Side-chain substitutions in an antibody Fv directed at an M23 peptidase domain

The target is a peptidase M23 domain-containing protein from Micrococcales: MRIPVRRLAAIAAAAALWAWPVAAPHPIARPYLAPAGPYGPGHRGIDIRAPAGAEVRAPADGVVHFAGVVVDRPVLSIDHGGGVLSSYEPVVTTLAEGDVVRRGQVIGTLAAGHCTAGTCLHFGVRVDGRYVSPLLFLGGQPRAVLLPP

The starting binder is an antibody Fv: VH: DVQLQESGPSLVKPSQTLSLTCSVTGDSMRVKFVSWIRKFPGNRLEYMGYVYYNGGTYYNPSLKSRISITRDTSKNQYYLDLNSVTTEDTATYYCANHVLSYWGQGTLVTVSA VL: DIVLTQSPATLSVTPGNSVSLSCRASQSIEYDLHWYQQKSHESPRLLIKYNFQSLSGIPSRFSGSGSGTDFTLSINSVETEDFGMYFCQQYFSSLRTFGGGTKLEIK

The site spans target strands carrying V63, H65, F66, V70, D79, V100 and R126, and loops carrying R44, E97 and Y131. Numbering is sequential along each chain shown, and binder residues are marked heavy-chain or light-chain. Every structure and binding outcome described here is computed rather than measured.

The first design tries heavy-chain H98Y+V99N, and predicted binding rises over the start. Heavy-chain H98 lies against target V63 and hydrogen-bonds to the backbone of V64 and G98, whereas the longer tyrosine bonds to target H65 and D79. Heavy-chain N99 turns a packing contact with target E97 into a hydrogen bond. Both plausibly suit these polar side chains, though their contributions cannot be separated. The pair is carried forward.

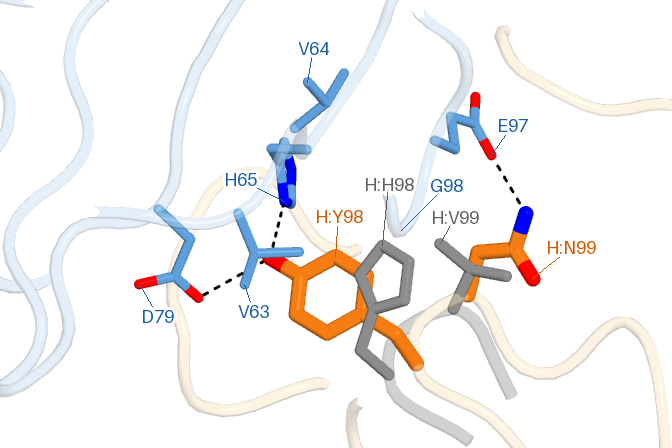
Heavy-chain H98Y+V99N near target H65, D79 and E97, with old side chains gray, new ones orange and target residues blue. These views use one predicted model apiece and draw its polar contacts as dashes; the text goes by what most predictions agree on, which may be fewer bonds.

The heavy-chain Y52D+Y98G variant is predicted to reduce affinity sharply and is dropped. No reliable pose emerges, so any explanation is inference. Heavy-chain Y52 has no consistent target contact at this stage, but glycine removes the side chain that bonds to target H65 and D79, and the aspartate may bring negative charge near D79.

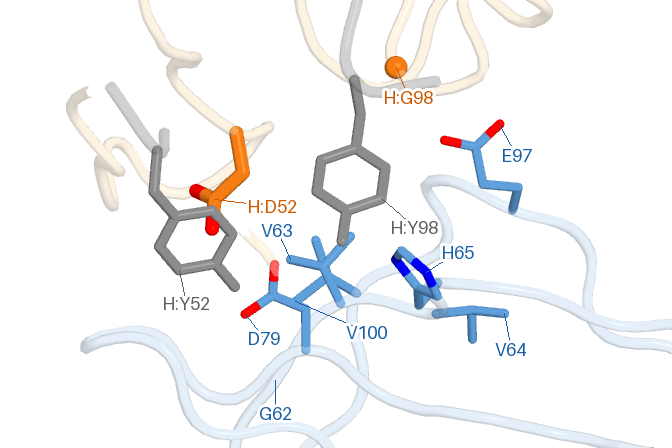
Heavy-chain Y52D+Y98G with target V63, H65, D79 and E97.

With light-chain K49R+Y50F, the modelled complex binds about as tightly as the running best, which stays in place. Arginine preserves the salt bridge to target E97, and phenylalanine keeps contact with target F66 while reaching H65 and E97. Losses elsewhere, including the bond from light-chain Q27 to the target G129 backbone, may offset the added packing.

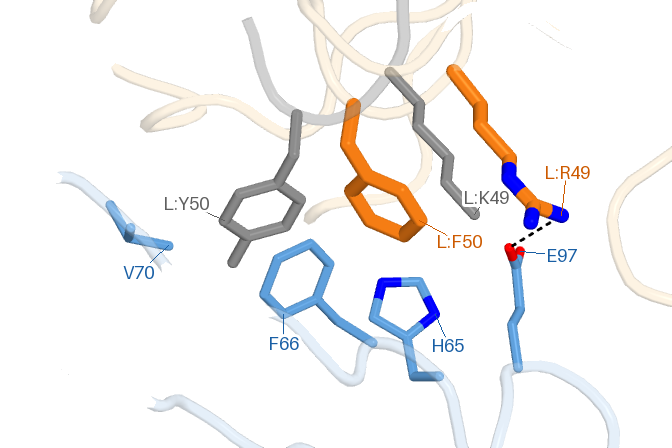
Light-chain K49R+Y50F beside target H65, F66 and E97.

Carrying light-chain Y31F+D32E, the binder improves in predicted binding and becomes the running best. Light-chain F31 rests on target F66 as well as V70, the tyrosine's partner. Light-chain D32 only grazes target H65 and R126, while glutamate, a methylene longer, hydrogen-bonds to the histidine and forms a salt bridge with the arginine. Heavy-chain Y52 also gains hydrogen bonds to target D79 and G81. Longer reach and broader nonpolar packing may both contribute.

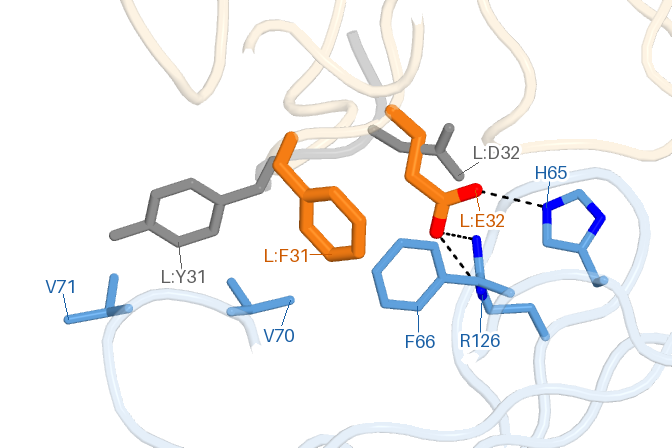
Light-chain Y31F+D32E among target H65, F66, V70 and R126.

The next design tries light-chain Q53R, and computed binding holds steady. Arginine lies against target F66, which glutamine only brushes, but the closer contact seems to add little and is not kept.

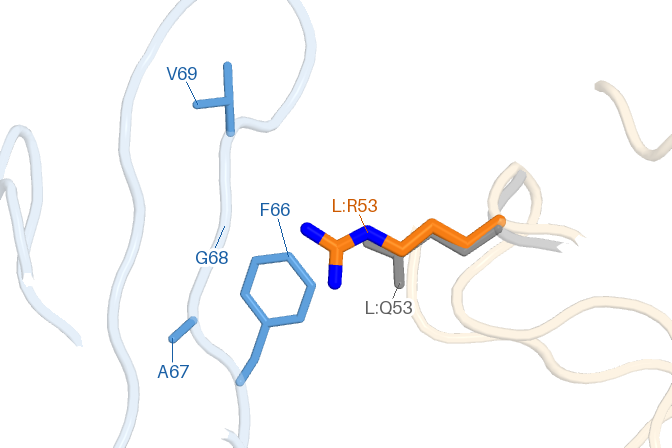
Light-chain Q53R beside target F66 through V69.

Light-chain K49D+F92D is modelled as a strongly affinity-reducing change and is discarded. The salt bridge from light-chain K49 to target E97 disappears. Light-chain D92 keeps the backbone hydrogen bond to target R126 and adds a salt bridge, but gives up the ring's packing against R126, G129 and Y131. The pose shifts, and heavy-chain Y52 loses its hydrogen bonds. The new charge pair apparently cannot compensate, although either substitution could be responsible.

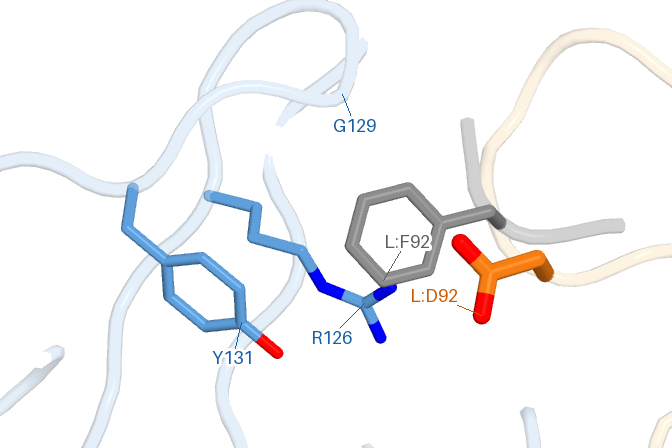
Light-chain F92D with target R126, G129 and Y131.

The heavy-chain Y53L + light-chain S94E variant is predicted to bind far less tightly than the running best and is set aside. Leucine still meets target V100 but lacks the tyrosine's hydrogen bond to R102. Where the small serine skims the surface, glutamate bonds to the target G83 backbone but places its charge close to target D79, which also loses a hydrogen bond from heavy-chain Y52. Repulsion between the carboxylates is a plausible cause, though not isolated here.

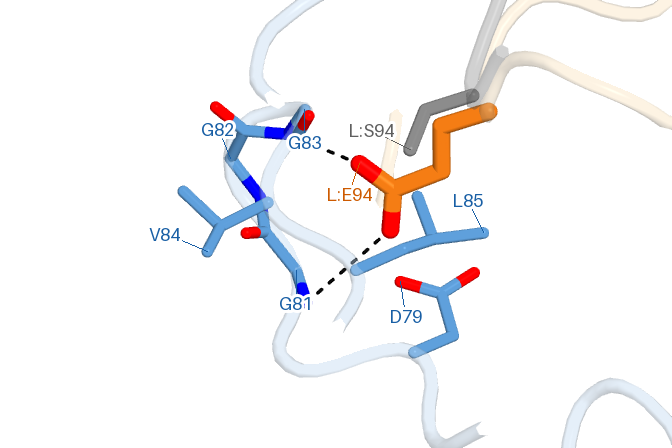
Light-chain S94E near target D79 and G81 through L85.

Carrying light-chain K49F+F92E, the binder is severely impaired in computed binding, and the running best stands. The complex cannot be placed with confidence, so new contacts are unknown. Once again the lysine that pairs with target E97 and the ring that covers target R126 and Y131 are removed together, suggesting that at least one is important.

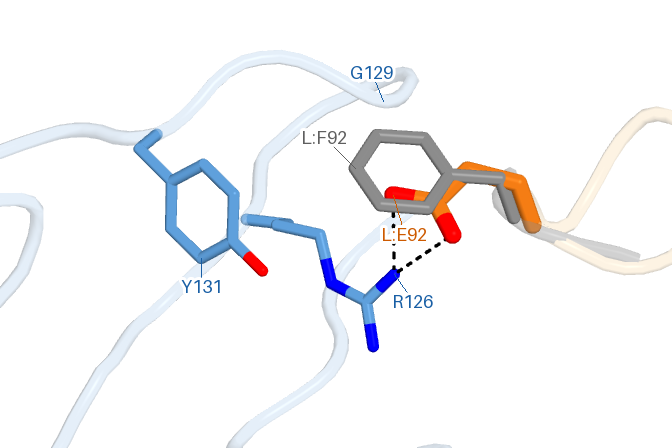
Light-chain F92E with target R126, G129 and Y131.

When light-chain F52W is tried, predicted binding stays about level. Either ring makes only glancing contact with target V69, so the extra bulk appears to find no use, and phenylalanine remains.

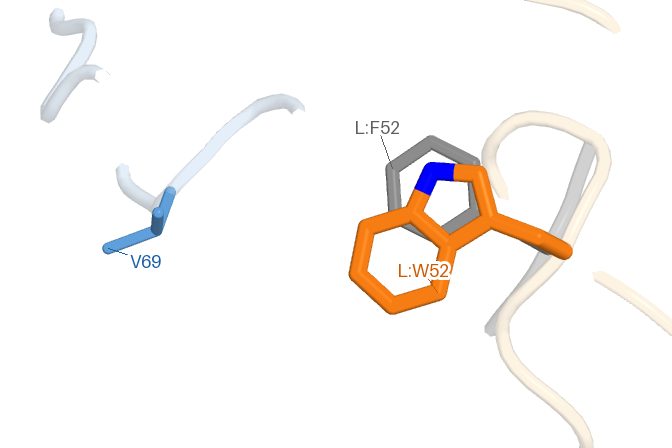
Light-chain F52W beside target V69.

Light-chain Y91S is modelled as an affinity-enhancing substitution and is carried forward. Serine retains the backbone hydrogen bond to target H65 while giving up the ring's contact with it, and heavy-chain Y98 now settles against that histidine. The smaller side chain may make room for a better fit across the two binder chains.

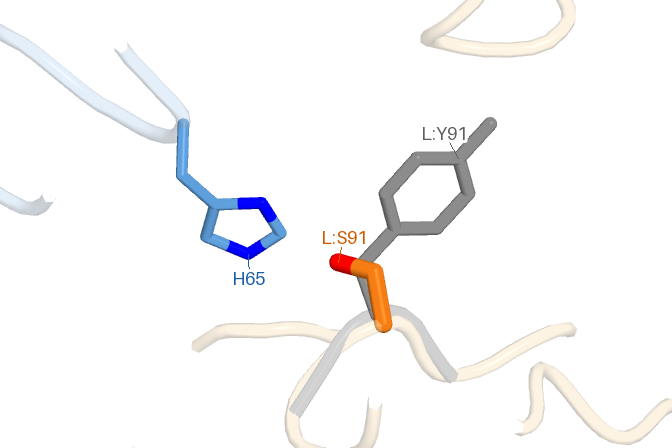
Light-chain Y91S beside target H65.

With heavy-chain Y53V + light-chain R96Y, the complex is expected to bind about as tightly as the running best, and neither substitution is kept. Valine loses the tyrosine's contact with target V100. Light-chain R96 only brushes target H65 and D79, and its replacement only H65. Both positions seem peripheral, unless their effects cancel.

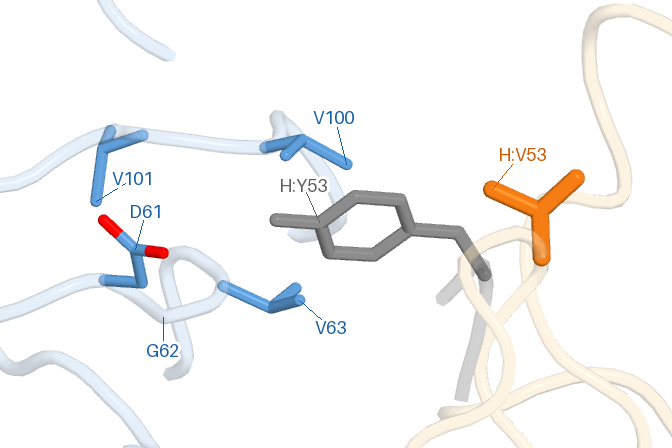
Heavy-chain Y53V near target V63, V100 and V101.

Carrying heavy-chain Y53F, the binder is essentially unchanged in predicted binding, and tyrosine stays. Both rings rest on target V100, so the hydroxyl appears dispensable. Tolerance of phenylalanine and valine here points toward light-chain S94E as the cause of the earlier loss alongside leucine, although the running best has changed since.

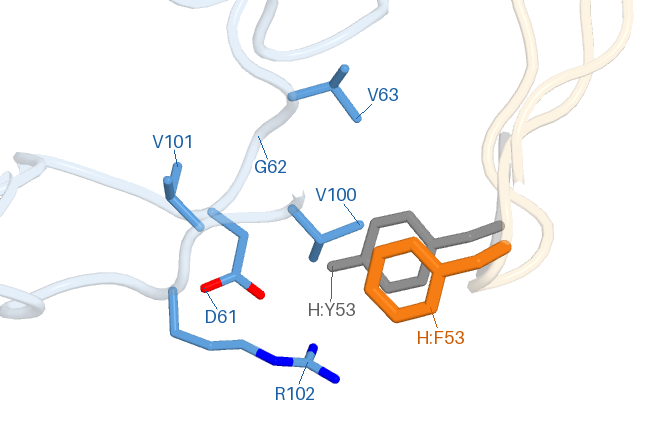
Heavy-chain Y53F near target V63, V100 and R102.

Another design tries heavy-chain Y52F, and modelled binding holds steady. Phenylalanine keeps the contact with target V63 and exchanges a hydrogen bond to the D79 backbone for packing along D79, H80 and G81. The trade appears even and is not adopted.

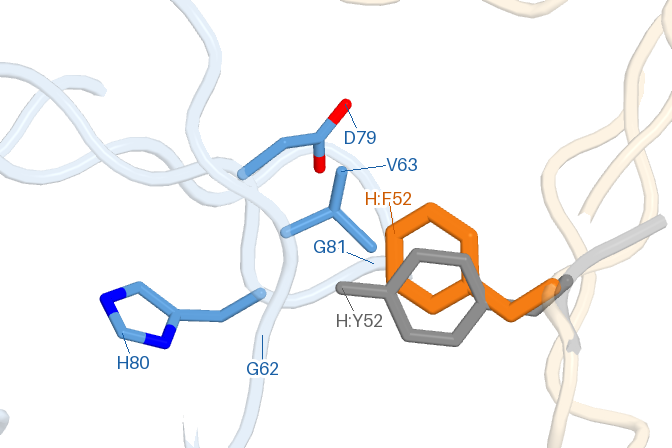
Heavy-chain Y52F with target V63, D79, H80 and G81.

Heavy-chain Y52L + light-chain E30D is predicted to be roughly affinity-neutral, leaving the running best in place. Leucine still touches target V63 but cannot supply the bond to the D79 backbone. Aspartate keeps the salt bridge to target R44 and the hydrogen bond to Y131, though it no longer lies against that ring. The retained contacts seem sufficient.

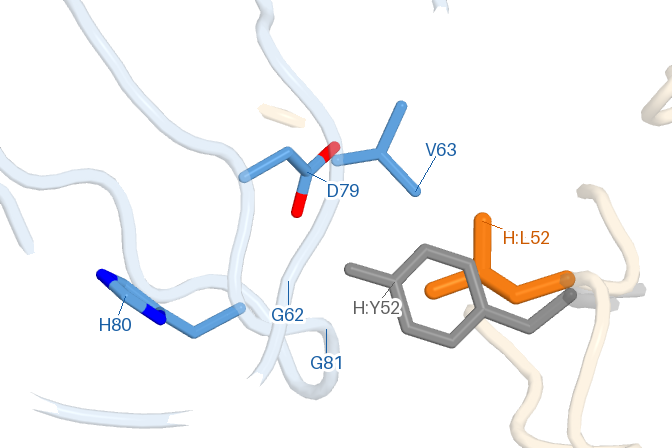
Heavy-chain Y52L with target V63, D79, H80 and G81.

The best design overall combines heavy-chain H98Y+V99N with light-chain Y31F+D32E+Y91S. It is predicted to bind far better than the start, with a confidently modelled interface.

Its sequence is: VH: DVQLQESGPSLVKPSQTLSLTCSVTGDSMRVKFVSWIRKFPGNRLEYMGYVYYNGGTYYNPSLKSRISITRDTSKNQYYLDLNSVTTEDTATYYCANYNLSYWGQGTLVTVSA VL: DIVLTQSPATLSVTPGNSVSLSCRASQSIEFELHWYQQKSHESPRLLIKYNFQSLSGIPSRFSGSGSGTDFTLSINSVETEDFGMYFCQQSFSSLRTFGGGTKLEIK

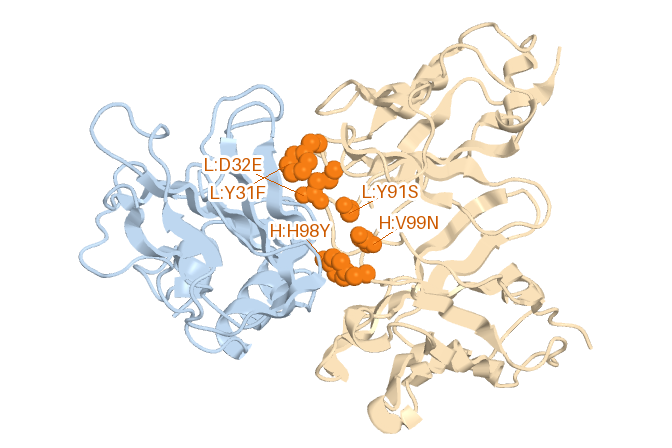
The whole final complex, with the target pale blue, the binder pale orange and side chains that differ from the start as orange spheres.

The predictions favor a binder that meets the target's polar side chains with partners of suitable length. Tyrosine at heavy-chain 98 engages target H65 and D79, asparagine at heavy-chain 99 and a positive residue at light-chain 49 engage target E97, and glutamate at light-chain 32 reaches target H65 and R126. Either acidic residue at light-chain 30 pairs with target R44. Around these, phenylalanine at light-chain 31 covers target F66 and V70, and phenylalanine at light-chain 92 covers target R126 and Y131. A small serine is preferred to tyrosine at light-chain 91, the only gain traced to a single substitution.

Heavy-chain 52 and 53 accept some other hydrophobic side chains, while larger residues at light-chain 52 and 53 offer no clear benefit. On the evidence of paired substitutions, the predictions disfavor glycine at heavy-chain 98 together with aspartate at heavy-chain 52, loss of the light-chain 49 charge together with an acid at light-chain 92, and probably an acid at light-chain 94, next to target D79.